Designing a nanobody against RecR

The target is recombination protein RecR from the Parcubacteria group.

Target sequence: MTGSFHRLSDLFMHFPGIGARQARRFVYHLLALSPAERAELARLITDLGRDIAQCSACQRYFIRHHKIGSRTSSAPEVRLPDLCDLCSDEDRDTTQLLLIEKDADLENVRKTGAYRGHYFVLGGSIPILEKNPELRIRGALLLARVEALAREGLSETILALSATPQGDHTGEYLRLLLEPLAKKHHIQITALGRGLSTGTELEYSDDETIQEALKHRE

Starting nanobody, numbered sequentially like the target: EVQLVESGGGLVQPGGSLRLSCAASGRTDRFLFMAWYRQAPGKGRELVAGILVDVYKGYADSVKGRFTISRDNAKNTLYLQMNSLRPEDTAVYYCAAAKYLSPTSGGGFDAVPDYWGQGTLVTVSS

Folding the sequences together gives this model.
Amino acid sequence: MTGSFHRLSDLFMHFPGIGARQARRFVYHLLALSPAERAELARLITDLGRDIAQCSACQRYFIRHHKIGSRTSSAPEVRLPDLCDLCSDEDRDTTQLLLIEKDADLENVRKTGAYRGHYFVLGGSIPILEKNPELRIRGALLLARVEALAREGLSETILALSATPQGDHTGEYLRLLLEPLAKKHHIQITALGRGLSTGTELEYSDDETIQEALKHRE
Amino acid sequence: EVQLVESGGGLVQPGGSLRLSCAASGRTDRFLFMAWYRQAPGKGRELVAGILVDVYKGYADSVKGRFTISRDNAKNTLYLQMNSLRPEDTAVYYCAAAKYLSPTSGGGFDAVPDYWGQGTLVTVSS
Repeated sequence: MTGSFHRLSDLFMHFPGIGARQARRFVYHLLALSPAERAELARLITDLGRDIAQCSACQRYFIRHHKIGSRTSSAPEVRLPDLCDLCSDEDRDTTQLLLIEKDADLENVRKTGAYRGHYFVLGGSIPILEKNPELRIRGALLLARVEALAREGLSETILALSATPQGDHTGEYLRLLLEPLAKKHHIQITALGRGLSTGTELEYSDDETIQEALKHRE
Repeated sequence: EVQLVESGGGLVQPGGSLRLSCAASGRTDRFLFMAWYRQAPGKGRELVAGILVDVYKGYADSVKGRFTISRDNAKNTLYLQMNSLRPEDTAVYYCAAAKYLSPTSGGGFDAVPDYWGQGTLVTVSS
């Protein structure tokens, strides 16, 4: 009878920082909305999957090019892979690749203007007790991206992970994963400087803190 | 236009060895993944061995320790050294390549080959 109430509450509890009490408050708020307001919210949630693409190079989610208004010759044949505005930017420095856990972290770094290289979104991090780390991050796609950029002169991959034990654990895994390819192409693996506060995620760091971490990377 | 051409198949006794070759022509400098697949009579095509970005090798459990994949970039050639062959290794072996990887929900390998060779028959029979 109240199955939708409980299911929605459960879904909201999966949101970052949302517990059972707050999840229930969200559902009660939805009940108080007008039918039109509830319908508009539902439509927008549904439409996210239609208008959002995942970049084939950096794995970032982005709004498909139709919003940009570009008109390419639309051949009906094979579609090219989706490529985001950052990976299409020829002014970005191809010698550097910044490895980021999630899209929110990328956006925080990008807004500073302090980084001019390319990005790669790992899609998560590796819990310390994880038995199948290859399932937690986009490792194979990262290797493909590093190989492609090596041909463009890539000389440095920068670990831009959370300053937490799980971030450090993910960094150790990435160093081991990248080492054979980095040796092959003479690529340096560095990490953001330790100016970030312990326990800080890039998503919540201010612009000056991010700039100092980039400046003092090792 | 990329072409993959296999060679080195044939008839061999159990316990014997063969070396398969796959010569690639065309624009081959952009392959991310190259692999050997096989198809036994009446069965589906299965991955035997793969190499990612010329560095990371993987093998099916049924051939691990007996087969070795390698690539000679100078010759644009993919190899499969098959040792200690068994009758169940009898199949048509296909060379395959992919220029792109697809994302998966877990970040594992999901390479759908873009290019296939014509196949070479390997028969292991006493």

All structures and effects described here are computed predictions that have not been verified by measurement.

Would S102F, in the binder's CDR3, make binding worse or better? Better, by prediction. The serine has no lasting contact with RecR, whereas the phenylalanine lies against target loop residues R79, L80 and P81. The large ring probably covers surface that serine cannot reach. Nearby, binder L101 trades target A140 for A144, while binder L52 and P103 gain target L143 and Q54, respectively. This candidate becomes the incumbent, the design on which changes are made.

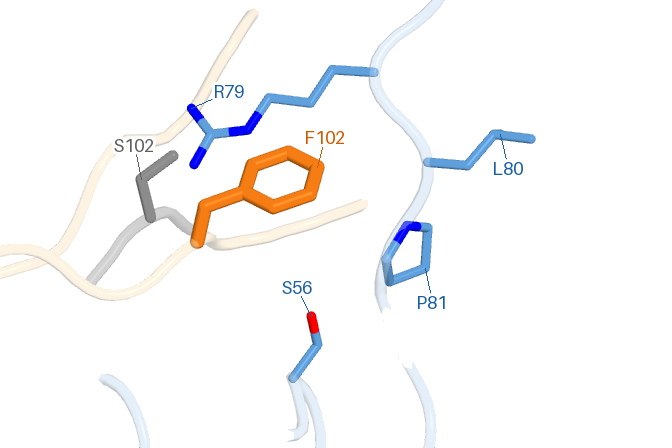
S102F is shown with the old side chain in gray, the new one in orange, and target S56, R79, L80 and P81 in blue. Dashes in these pictures mark polar contacts in a single prediction; the text goes by what most predictions agree on, which may be fewer bonds.

How does L101Q, also in CDR3, compare with the incumbent? It is predicted to underperform by a wide margin. Binder L101 rests against L141 and A144 on a target helix, but the glutamine candidate cannot be placed reliably on RecR. A polar amide is presumably a poor substitute for leucine on this hydrophobic patch. L101 stays.

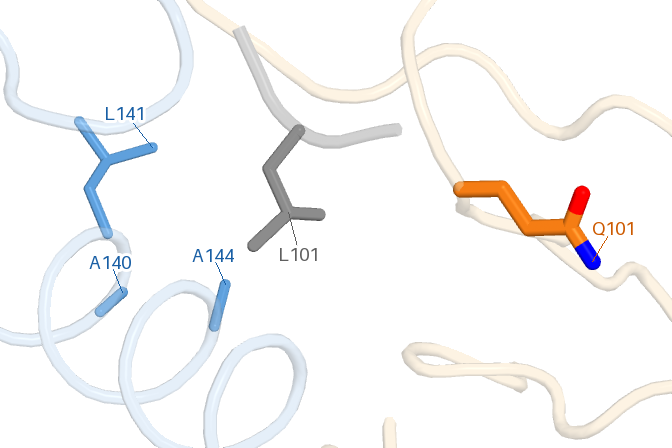
L101Q is laid onto the incumbent's pose beside target A140, L141 and A144.

Does F102T cost anything in binding? Yes, the predicted loss is large. The change removes the ring that meets target R79, L80 and P81, and no trustworthy arrangement of the complex emerges. Threonine is probably too short to take over those contacts, so F102 is retained.

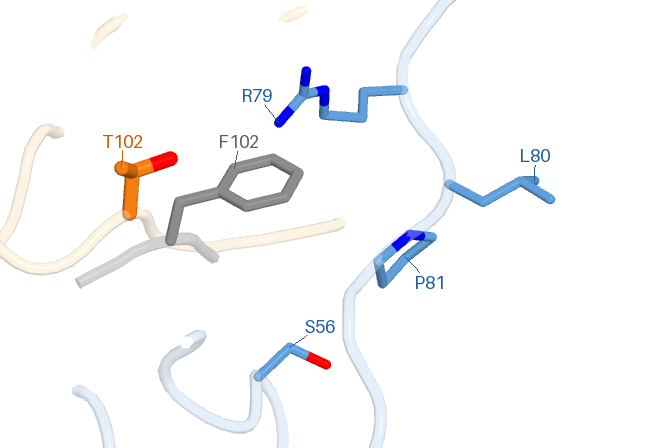
F102T is shown with target S56, R79, L80 and P81.

What is the effect of L52V, in the binder's CDR2? Favourable: modelled binding improves. The leucine sits against target A140 and L143, while the smaller valine only grazes A140. However, binder V53 now reaches target L143, and binder V55 reaches L143 and L181. Binder Y56 gives up its contact with target P180 and its hydrogen bond to the backbone of L177. Trimming this side chain may let its neighbours settle onto the hydrophobic helices. L52V/S102F becomes the incumbent.

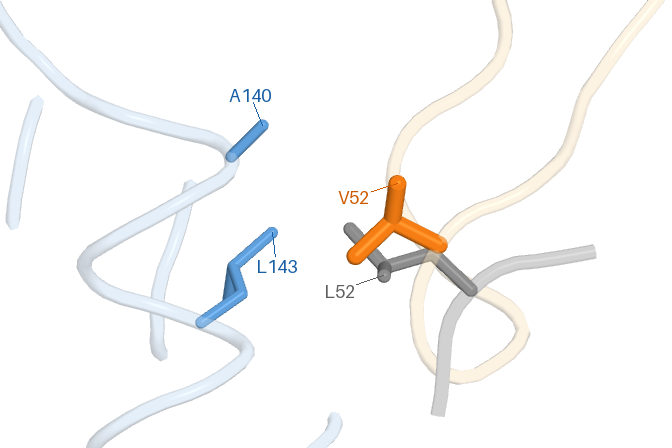
L52V is shown with target A140 and L143.

Is binding up, down or flat with R30D in CDR1? Sharply down, in the prediction. Binder R30 brushes target R151, so replacing a like charge with an opposite one might seem helpful. Yet the aspartate candidate has no dependable placement on the target, and the faint original contact does not explain so large a loss. The incumbent stands.

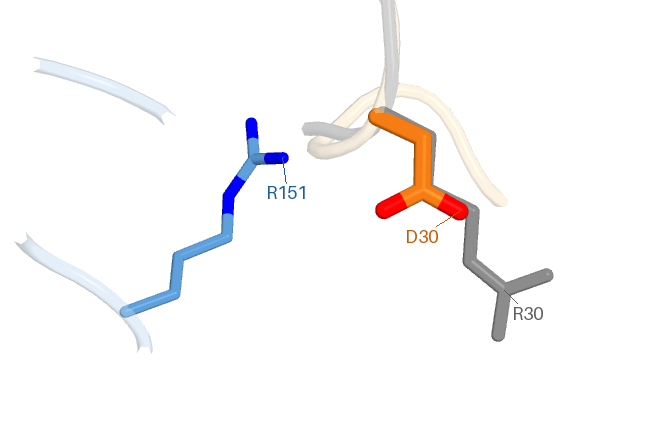
R30D is laid onto the incumbent's pose beside target R151.

In which direction does G58K, in CDR2, push binding? Upward, as computed. Neither glycine nor lysine keeps a contact with RecR here. Elsewhere, binder Y56 gains contact with target E134, and binder D110 loses a salt bridge to target R79. Replacing a flexible glycine could steady the loop, but the contacts do not establish a cause. The incumbent is now L52V/G58K/S102F.

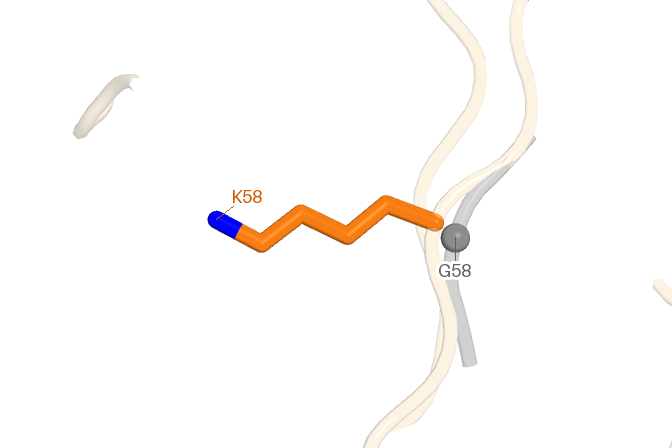
G58K is shown with no target residue close enough to draw.

Would Y100H, in CDR3, make the nanobody a worse binder or a better one? Neither, according to the prediction. Tyrosine leans on target P81, and the smaller histidine ring only skims it. The fuller contact therefore seems dispensable, at least while some ring remains. Y100 is kept.

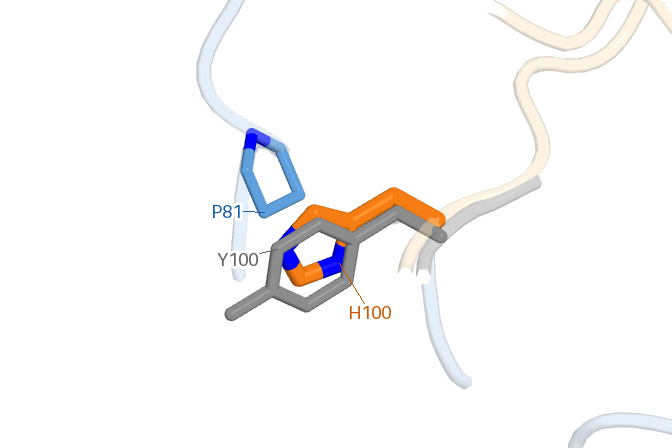
Y100H is shown with target P81.

How does G107E, further along CDR3, fare against the incumbent? It is expected to roughly match it. The glycine makes only glancing contact with target E134, L135, I137 and R138. Glutamate lies along target L135, R136, I137 and R138, and forms a salt bridge with R138. The cost of taking a charge partly out of water, or of losing glycine's backbone freedom, may offset these additions. The change is not carried forward.

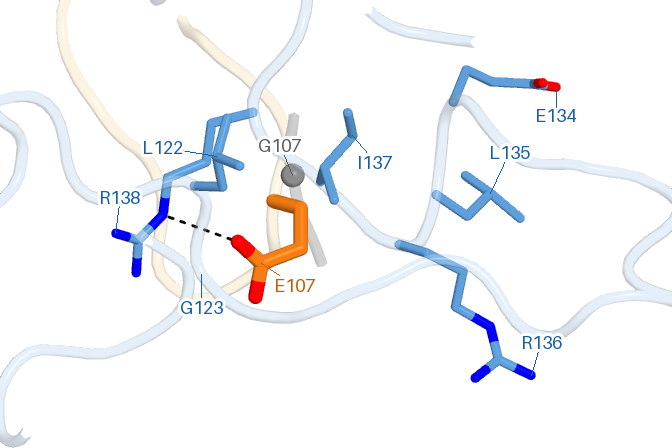
G107E is shown with target L122, G123 and E134 through R138.

Does F102T cost any binding now that L52V/G58K is in place? Yes, predicted binding falls. The threonine only brushes target L141 and does not replace the ring's contacts with R79, L80 and P81. The loss is less severe than in the earlier background, but again suggests that this position needs reach. F102 stays.

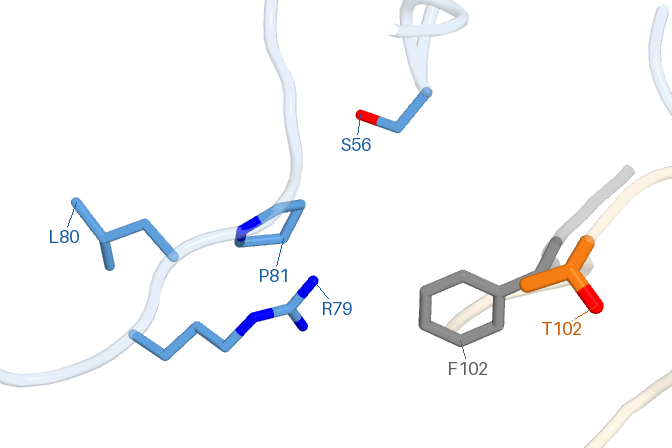
F102T is shown beside target S56, R79, L80 and P81.

What effect does R30E have on binding? A neutral one: modelled binding is about the same. Glutamate, like arginine, makes only marginal contact with target R151, and binder Y56 loses its contact with target E134. Since glutamate is tolerated, negative charge alone is unlikely to account for the R30D result; aspartate's shorter side chain may instead disturb CDR1. The incumbent keeps R30.

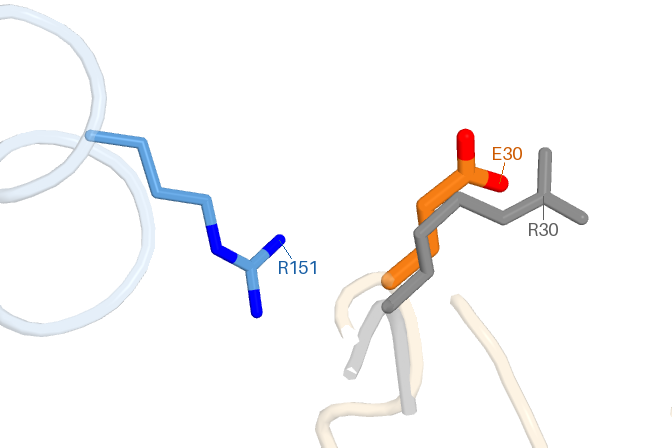
R30E is shown with target R151.

Up, down or flat: where does D29I, in CDR1, leave binding? Down, by prediction. Binder D29 holds target R151 through a salt bridge and a backbone hydrogen bond. Isoleucine makes no lasting contact, and although binder R30 now lies against R151, that apparently does not compensate. The useful charge partner for this target arginine seems to be D29, which is retained.

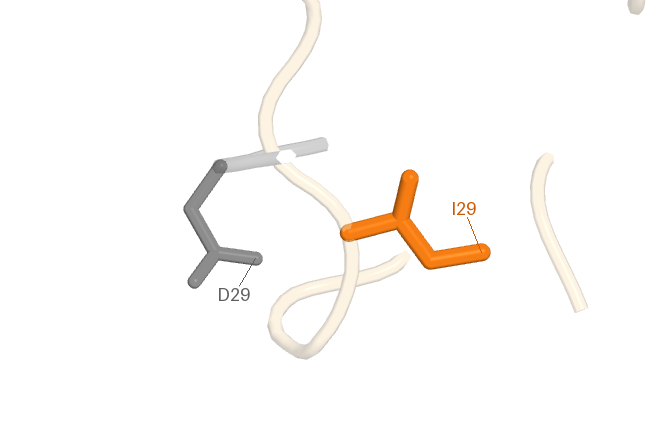
D29I is shown with the old binder laid onto the new pose and no target residue close enough to draw.

Which way does F109M, in CDR3, move binding? Downward, as modelled. Phenylalanine covers target A140 and L141, whereas methionine keeps only L141. Both side chains are hydrophobic, so the breadth and rigidity of the ring are probably what suit this stretch of helix. F109 stays.

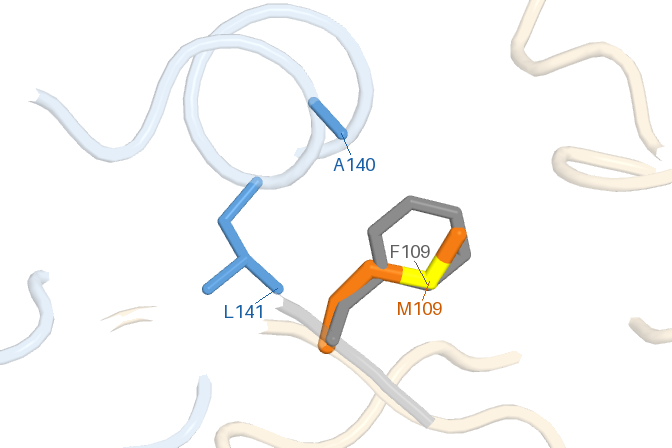
F109M is shown with target A140 and L141.

Would F31I, in CDR1, weaken binding or strengthen it? Neither is predicted. The position has no persistent contact with RecR before or after the change, which is consistent with one hydrophobic residue standing in for another at little cost. The incumbent is unchanged.

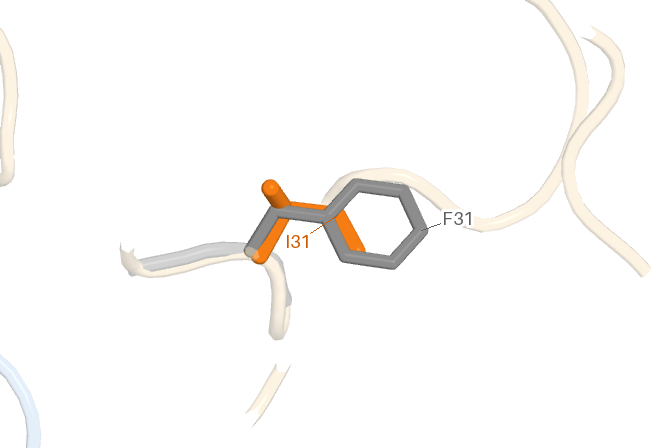
F31I is shown with no target residue near enough to draw.

How does F102A compare with the incumbent? It is predicted to underperform. Alanine loses the contacts with target R79, L80 and P81 and merely grazes L141, much as threonine does. Because alanine has no hydroxyl group, the shared shortcoming is more likely the missing bulk than added polarity. F102 is kept.

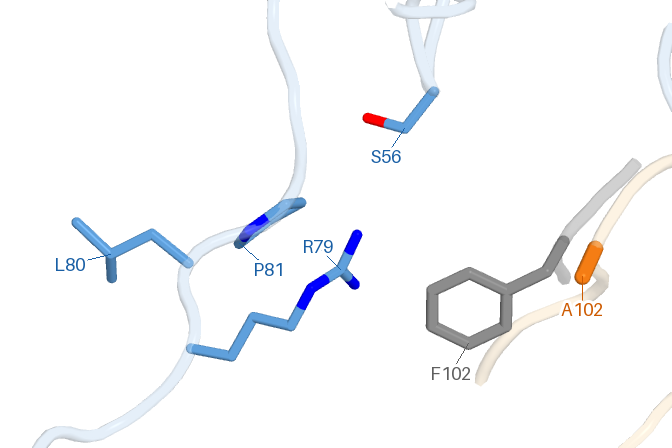
F102A is shown with target S56, R79, L80 and P81.

Does V53S, in CDR2, carry a cost? Yes, computed binding suffers. Binder V53 nestles among target L143, E147 and L181, and serine retains only L181. A smaller, polar side chain probably leaves this largely hydrophobic surface less well covered. V53 stays.

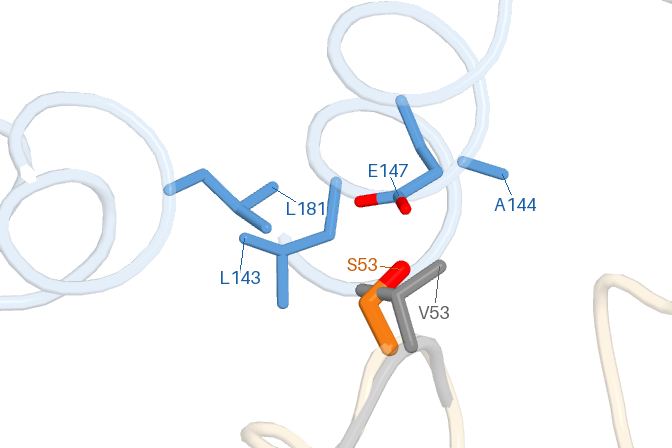
V53S is shown with target L143, A144, E147 and L181.

In which direction does G107D push binding? Nowhere much; the prediction stays put. In place of glycine's light contacts, aspartate rests against target R138 and forms a salt bridge with it, while binder P103 gains target S56. As with glutamate, a new charge pair on this loop brings no clear benefit, perhaps because water competes well for both charges. G107 is retained.

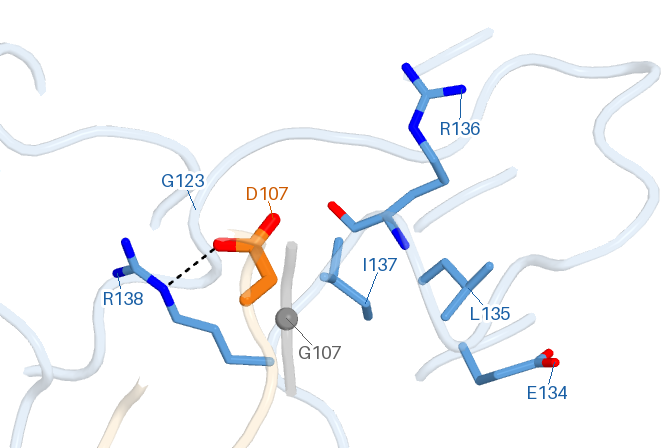
G107D is shown with target G123 and E134 through R138.

The best design overall is L52V/G58K/S102F. It is predicted to bind far better than the starting nanobody, and its interface is modelled with confidence.

Final sequence: EVQLVESGGGLVQPGGSLRLSCAASGRTDRFLFMAWYRQAPGKGRELVAGIVVDVYKKYADSVKGRFTISRDNAKNTLYLQMNSLRPEDTAVYYCAAAKYLFPTSGGGFDAVPDYWGQGTLVTVSS

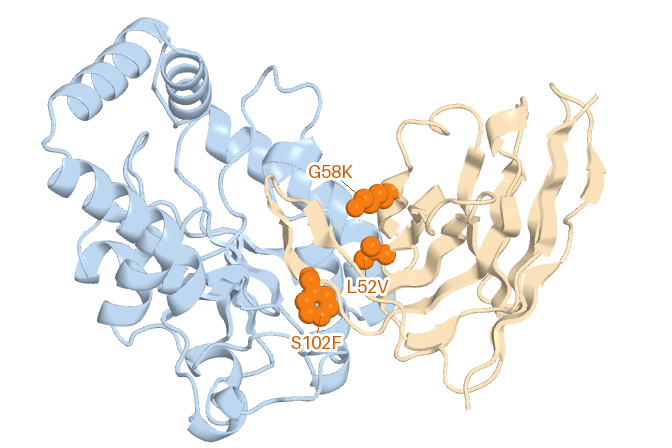
The final complex is shown with the target in pale blue, the binder in pale orange, and the side chains that differ from the start as orange spheres.

Against RecR, the predictions favour a binder that covers the hydrophobic helical surface around target A140, L141, L143, A144 and L181 while also reaching the loop from R79 to P81. In CDR3, that means a large ring at 102 for the loop, with leucine at 101 and phenylalanine at 109 for the helix. Binder Y100 and P103 add contacts, though histidine serves about as well at 100. In CDR2, hydrophobic V53 carries the interface alongside V55 and Y56, neither of which is varied here. Valine is preferred to leucine at 52, and lysine to glycine at 58, the latter apparently through an indirect effect. In CDR1, the favoured charge pair joins binder D29 to target R151.

The changes to avoid, on these predictions, are small residues at binder position 102, polar replacements at 53 or 101, methionine at 109, isoleucine in place of the acid at 29, and aspartate at 30, even though glutamate is tolerated there. An acid at binder position 107 can pair with target R138, but the extra salt bridge brings no expected gain in binding.